User: The target is a phage tail protein from an unclassified Methylobacterium, possibly a single domain of it.

Target sequence: MLNLSPAPTEPTWIDLMEGVRLQIRPRSIVHILVSREAAGKAYIEERDAGLLDEASDLRATTAMVIRYARAVIADWSGIGDTNGDPAPVTPENVDALMARWDAYERFDQLVFTPALNANAGQSVDAAA

Starting nanobody: EVQLVESGGGLVQAGGSLRLSCVASGIIIEDSLLAWYRQPPGNERDWVATILGDKTAYADSVKGRFTVSRDNAKNTLYLQMNSLEPEDTATYYCWDLFTRIWGQGTLVTVSS

In silico complex, binder last:
Amino acid sequence: MLNLSPAPTEPTWIDLMEGVRLQIRPRSIVHILVSREAAGKAYIEERDAGLLDEASDLRATTAMVIRYARAVIADWSGIGDTNGDPAPVTPENVDALMARWDAYERFDQLVFTPALNANAGQSVDAAA
Amino acid sequence: EVQLVESGGGLVQAGGSLRLSCVASGIIIEDSLLAWYRQPPGNERDWVATILGDKTAYADSVKGRFTVSRDNAKNTLYLQMNSLEPEDTATYYCWDLFTRIWGQGTLVTVSS
């Protein structure tokens, strides 16, 4: 049975890891679609460069998760630049966060995978 | 609900051929990034082939012997396997990258 629910409208805070919190925008179909586009583009670029190999699907999946992070992270706390000052949320700084396997894995588990599995209108619970 | 259902596995003599099918529901395979993987007995899953649109890629071990294709009208992914060798013995899975859903697998056994 398909149950219709109102779309979520407000960002939520989650605990990514000790001392690090992310503010996540409400789930949107557009966020999922742009993430899929990034995966397809990553795969095609590797094919066109003659670089496809047994890991290409994983790199495309990784591109998908990182693009989703860029789309849905609105704010964060506990993340500093090289001087220890608060780092702003920018595409470059999101990429740098996601370059850490622990951050990537936690984001995938807490945010991205639930977004793929969510029925319409289902919200992601904030980790308290 | 997204489902991928493989079929077409079985026992075949070395040098023989099989065609595997993966019927998809809940997605439109024409626009998806789809792959075949295989898991030999007692081993990890290995990548076999990927298709996105008209673009394909193959593992070195299967190039020239295996062909991935799809029938958009039947929403079905295929793997044509020719010149089969005993080392091709594995459970074969289809996988959709965009939803990250796996099929249940179909067993291929190649006897010498």
């Amino acid at each position: 049975m398909l149950n219709l629910s109102p779309a979520p409208t407000e960002p939520t805070w989650i605990d990514l890891m000790e001392g690090v919190r992310l503010q996540i925008r409400p789930r949107s179909i557009v966020h999922i679609l742009v993430s899929r586009e990034a995966a397809g583009k990553a795969y095609i670029e590797e094919r066109d460069a003659g670089l496809l190999d047994e890991a290409s699907d994983l790199r495309a999946t990784t591109a998908m998760v990182i693009r989703y992070a860029r789309a849905v992270i609105a704010d964060w706390s506990g993340i500093g630049d090289t001087n220890g000052d608060p780092a702003p949320v920018t595409p470059e700084n999101v990429d740098a966060l996601m370059a850490r396997w622990d951050a990537y894995e936690r984001f995938d588990q807490l945010v991205f995978t639930p977004a793929l599995n969510a029925n319409a209108g289902q919200s992601v619970d904030a980790a308290a | 609900e997204v489902q991928l259902v493989e079929s077409g596995g079985g026992l075949v003599q070395a040098g023989g051929s099989l065609r595997l099918s993966c019927v998809a529901s809940g997605i439109i395979i024409e626009d998806s990034l789809l792959a075949w993987y295989r898991q030999p007995p007692g081993n990890e899953r290995d990548w076999v082939a990927t298709i996105l649109g008209d673009k394909t890629a193959y593992a070195d071990s299967v190039k020239g012997r295996f062909t991935v294709s799809r029938d958009n009208a039947k929403n079905t992914l295929y793997l044509q396997m020719n010149s089969l060798e005993p080392e091709d013995t594995a459970t074969y899975y289809c996988w959709d990258l965009f939803t990250r859903i796996w099929g249940q697998g179909t067993l291929v056994t190649v006897s010498s």

What is the site like?

Expert: It is mostly helical, combining nonpolar surface from target Y43, I44, A60, M64, F112 and L116 with charged residues such as R36, R47, D57 and D108. A target loop adds L52, D53 and E54. Numbering is sequential along each chain, with no antibody scheme. All structures and binding outcomes here are predicted, not measured. Each design is compared with the template, the best design so far.

User: What does T50->I/L97->N do to the starting nanobody?

Expert: Binder T50, in CDR2, touches target Y43 and hydrogen-bonds to D57. Binder L97, in CDR3, rests against target D57, A60, T61 and M64. The design is predicted to bind far worse, with no reliable placement on the target. Losing either the hydroxyl or the nonpolar leucine could be responsible.

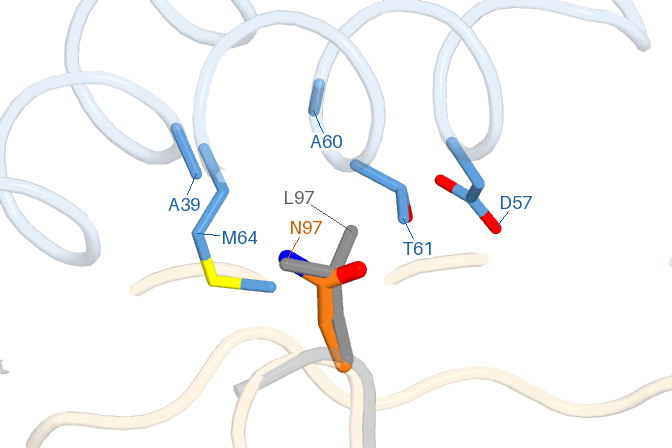
L97->N is overlaid on the template's pose near target D57, A60, T61 and M64, with the old side chain gray, the new one orange and target residues blue. These views use one predicted model apiece and draw its polar contacts as dashes; some don't hold up in repeat predictions, and the text doesn't count them.

User: What about T50->S/R100->P?

Expert: Binder T50 bonds to target D57, while R100, in CDR3, forms a salt bridge with target D108, hydrogen-bonds to T113 and touches F112 and L116. This is a much poorer predicted binder, and its pose is uncertain. Serine keeps a hydroxyl, whereas proline removes the charge and restricts the backbone, but their effects cannot be separated.

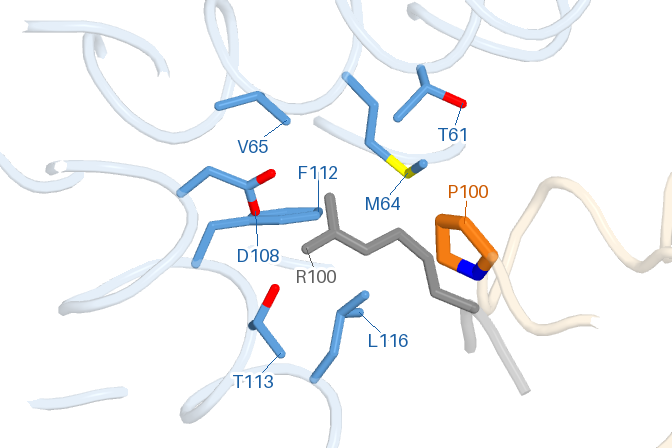
R100->P is shown with target D108, F112, T113 and L116.

User: And L97->E alone?

Expert: This replaces the leucine lying against target D57, A60, T61 and M64. Predicted binding is far worse, and no dependable complex emerges. A carboxylate probably suits neither the largely nonpolar patch nor the nearby acidic D57.

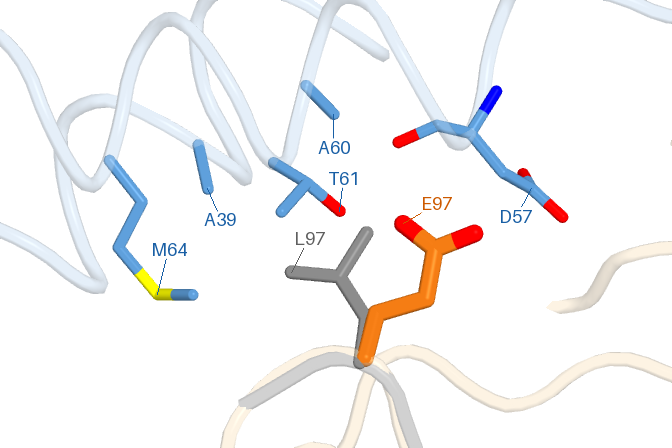
L97->E is overlaid on the template's pose beside target D57, A60, T61 and M64.

User: How does F98->E fare?

Expert: Binder F98, in CDR3, leans on target R36 and A39. The design is predicted to bind much worse and cannot be placed reliably. Glutamate might seem a natural partner for arginine, but the ring's broad face appears to matter more.

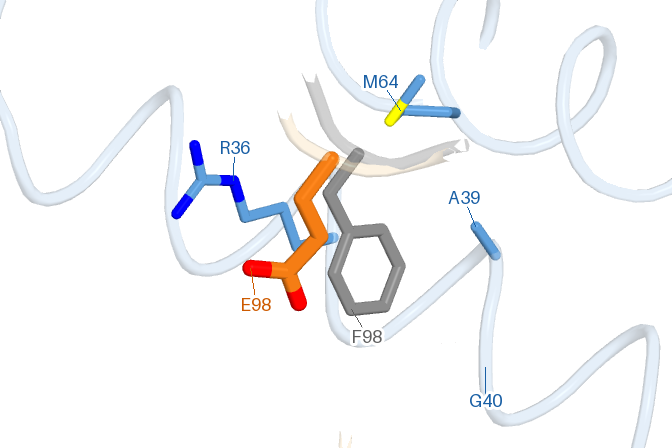
F98->E is overlaid on the template's pose near target R36 and A39.

User: What happens with L97->A/F98->N?

Expert: Together these binder residues cover target R36, A39, D57, A60, T61 and M64. The result is a far poorer predicted binder with no clear pose. Both replacements remove nonpolar bulk, which likely leaves CDR3 too little to pack with. The starting nanobody remains the template.

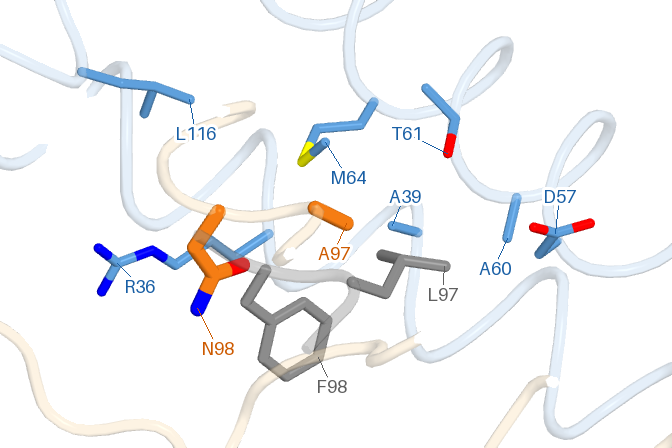
L97->A/F98->N is shown with target R36, A39, A60 and M64.

User: What about L33->Y?

Expert: Binder L33, in CDR1, touches only target Y43. This design is predicted to bind far better and becomes the template. The tyrosine keeps that contact, reaches target D57 and A60, and hydrogen-bonds to D57. Binder K55 also gains a backbone hydrogen bond with target Y43 and a salt bridge with D48. A longer, hydroxyl-tipped side chain seems to span a gap that leucine cannot.

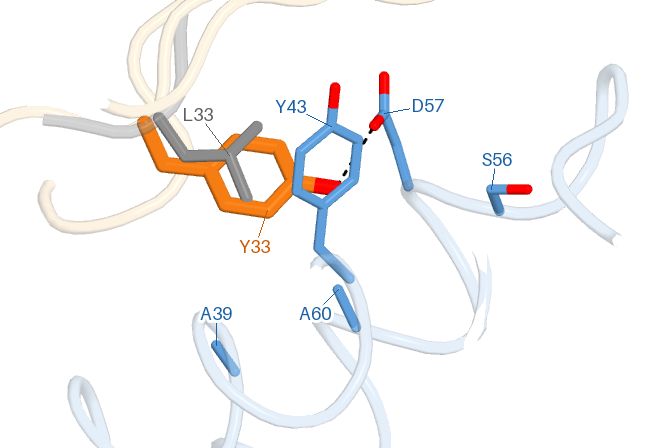
L33->Y is shown with target Y43, D57 and A60.

User: And Y33->M?

Expert: Binder Y33 contacts target Y43 and A60 and bonds to D57. With methionine, the design is predicted to bind worse. M33 touches only target Y43, binder K55 loses its new bonds, and binder L97 leaves target A60. Methionine presumably preserves some packing but cannot stand in for the hydroxyl.

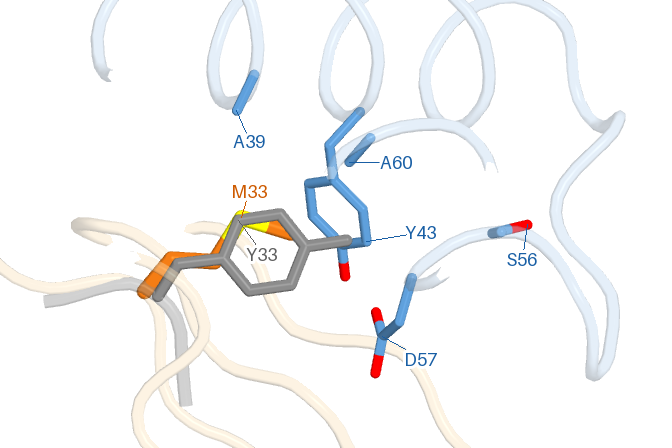
Y33->M is shown beside target Y43, D57 and A60.

User: What does Y33->N/L97->D do?

Expert: In the template, Y33 spans target Y43, D57 and A60, and L97 sits against target A60 and M64. Predicted binding is much worse, with no trustworthy pose. Short polar side chains probably give up packing at both positions, though the share of each is unknown.

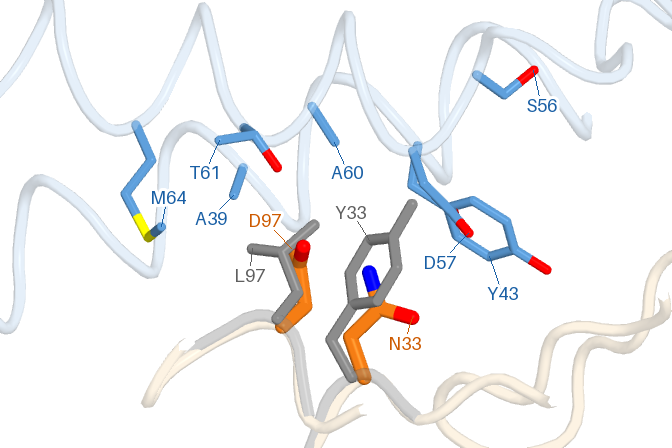
Y33->N/L97->D is overlaid on the template's pose near target Y43, D57, A60 and M64.

User: How about L97->K?

Expert: The binder's leucine meets target A60 and M64. Lysine makes a far poorer predicted binder whose placement is unresolved. Since glutamate also fares badly here, the patch seems to disfavor charge of either sign.

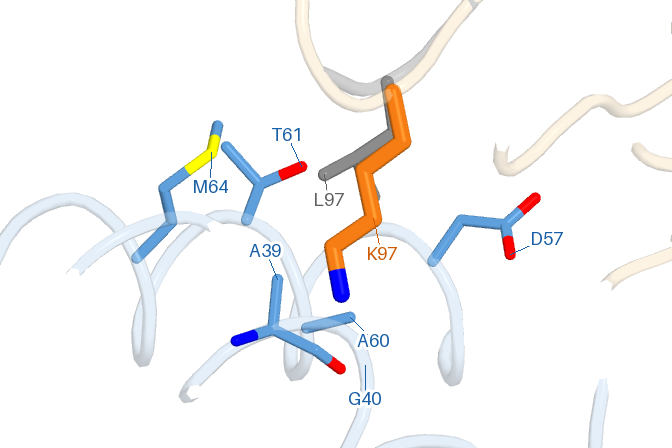
L97->K is overlaid on the template's pose by target D57, A60 and M64.

User: And F98->V?

Expert: In this template, F98 lies against target R36. The design is predicted to bind far worse, and no convincing complex forms. Valine is nonpolar too, but probably too short to replace the ring against arginine.

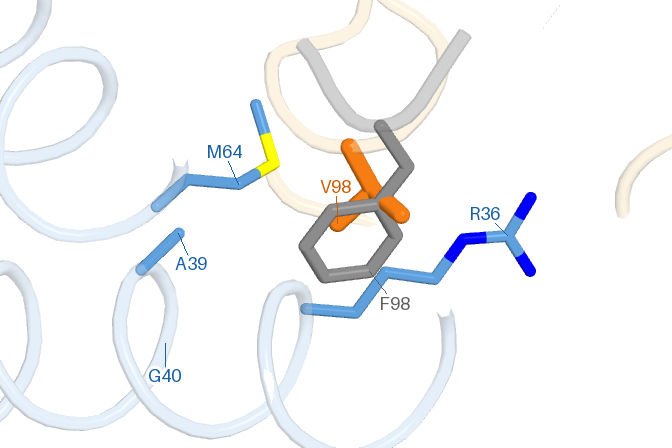
F98->V is shown with target R36, A39, G40 and M64.

User: What about L52->Y/A57->V, both in CDR2?

Expert: Binder L52 covers target G40, Y43 and I44, while binder A57 touches the target's own L52. This is a better predicted binder, and both mutations enter the template. Binder Y52 keeps the same partners, and V57 touches target Y43 as well as L52. Backbone hydrogen bonds appear between binder T50 and target Y43, and binder F98 and target R36. Binder K55 loses its salt bridge, but also an unfavorable closeness to target R47. Larger side chains may fill the space around target Y43 more fully, though neither mutation can be credited alone.

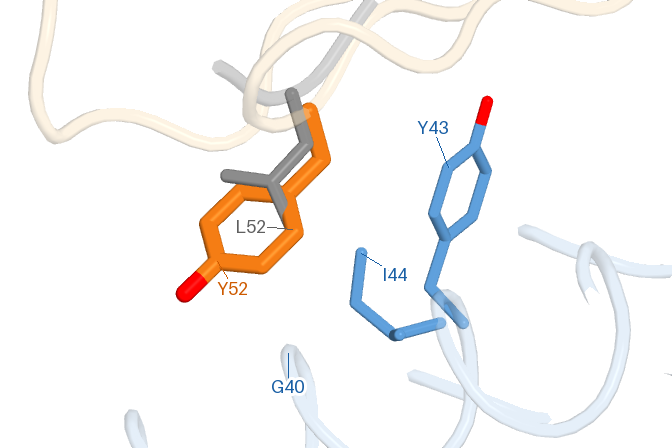
Binder L52->Y is shown with target G40, Y43 and I44.

User: What does Y33->N do by itself?

Expert: Binder Y33 still touches target Y43 and A60 and bonds to D57. The design is predicted to bind much worse, without a reliable pose. Asparagine can donate hydrogen bonds, but likely lacks both tyrosine's reach and the nonpolar surface that methionine offers.

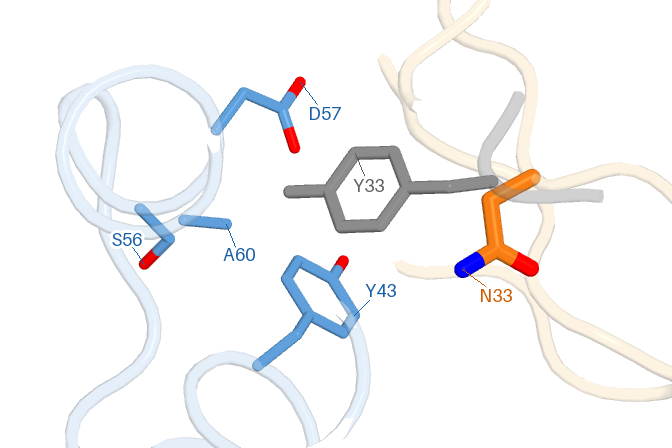
Y33->N is shown near target Y43, S56, D57 and A60.

User: And L97->Y?

Expert: Binder L97 rests on target A60 and M64. Tyrosine gives a far poorer predicted binder, with no well-defined placement. The rigid ring may be too bulky, suggesting that shape matters here along with nonpolar character.

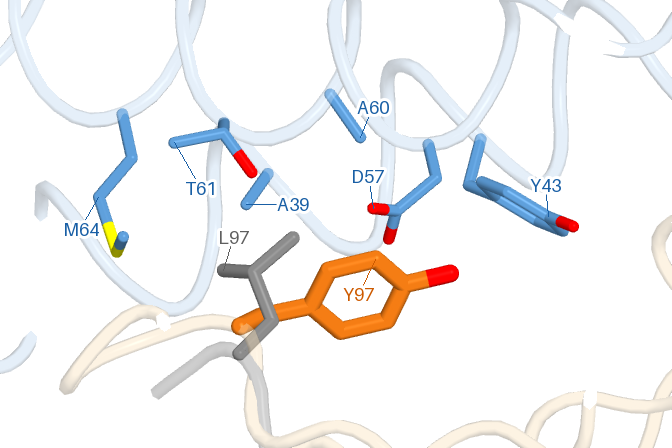
L97->Y is shown with target D57, A60, T61 and M64.

User: How does F98->L fare?

Expert: Binder F98 lies against target R36 and shares a backbone hydrogen bond with it. Predicted binding is far worse. Leucine still touches R36, but the nanobody shifts, and binder Y33 loses its contacts with target D57 and A60, including the hydrogen bond. The ring may therefore help orient the whole interface.

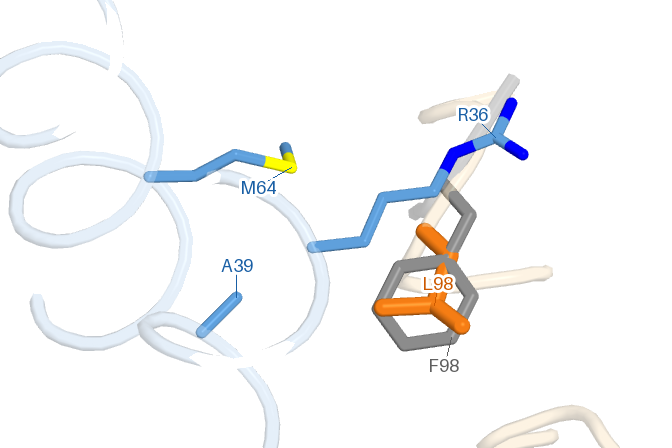
F98->L is shown beside target R36, A39 and M64.

User: What about K55->M?

Expert: Binder K55, in CDR2, touches target R47 and has a backbone hydrogen bond with Y43. The design is predicted to bind about as well, so the template keeps lysine. Methionine lies against target Y43, I44 and R47, while binder T50 loses its backbone bond with Y43. The gains and losses may cancel.

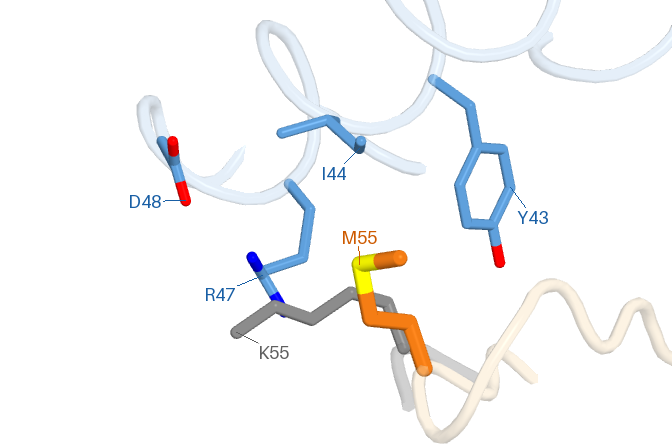
K55->M is shown with target Y43, I44, R47 and D48.

User: And G53->E?

Expert: Binder G53, in CDR2, has no consistent contact with the target. The design is predicted to bind better and becomes the template. Glutamate only grazes target I44, and binder L97 gains contact with target T61. These contacts do not clearly explain the improvement, though replacing a flexible glycine might steady the loop.

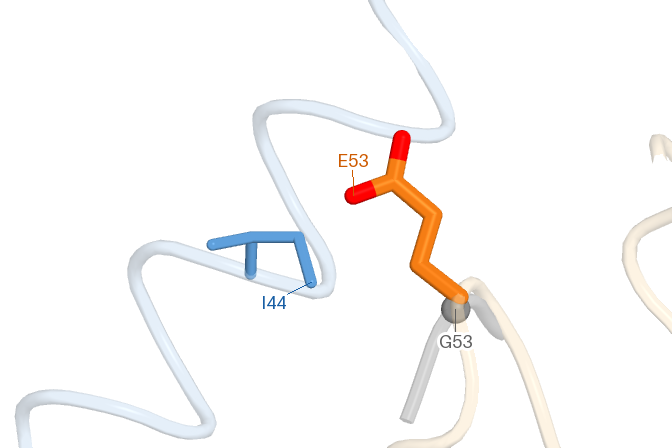
G53->E is shown near target I44.

User: What does Y52->K/W95->Y do?

Expert: Binder Y52 covers target G40, Y43 and I44, and binder W95, in CDR3, lies against target D57. This is a much poorer predicted binder. K52 retains only target Y43, and Y95 just brushes target T61. Binder K55 and V57 lose interactions with target Y43, and binder L97 trades target A60 for D57. Reduced aromatic surface is a plausible cause, at either position or both.

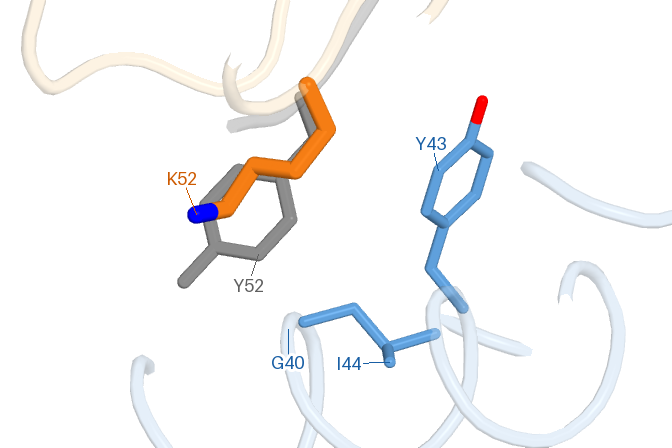
Y52->K is shown with target G40, Y43 and I44.

User: Which design is best overall?

Expert: The one carrying L33->Y/L52->Y/G53->E/A57->V. It is predicted to bind far better than the starting nanobody, and its interface is modelled with confidence.

Final sequence: EVQLVESGGGLVQAGGSLRLSCVASGIIIEDSYLAWYRQPPGNERDWVATIYEDKTVYADSVKGRFTVSRDNAKNTLYLQMNSLEPEDTATYYCWDLFTRIWGQGTLVTVSS

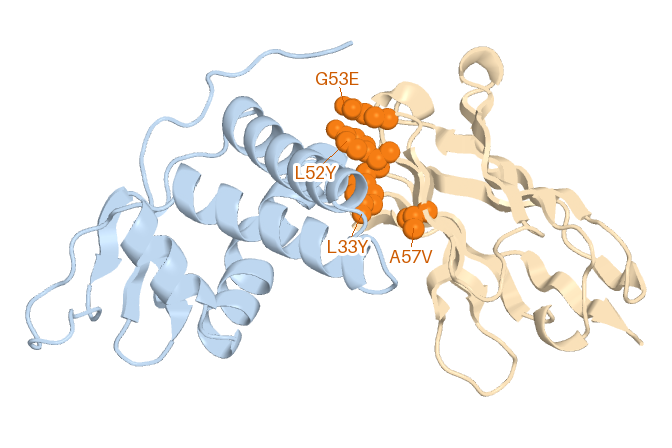
The whole final complex is shown with the target pale blue, the binder pale orange and the mutated side chains as orange spheres.

User: What does this target want from a binder?

Expert: The predictions favor packing around target Y43 and hydrogen-bond donors around target D57. Tyrosine at binder position 33 supplies both and gives the clearest gain from a single mutation. Binder Y37, in the framework, and T50 also bond to target D57, with binder W95 alongside.

In CDR3, they favor leucine at 97 against target A60, T61 and M64, and phenylalanine at 98 against target R36. Binder R100 adds a salt bridge to target D108, although its contribution, like those of binder T50 and W95, is not isolated. In CDR2, they favor Y52 and V57 as a pair, plus glutamate at 53, while position 55 accepts lysine or methionine.

The predictions argue against charge or a bulky ring at binder position 97, against giving up the tyrosine at 33, and against replacing the ring at 98, even with nonpolar valine or leucine.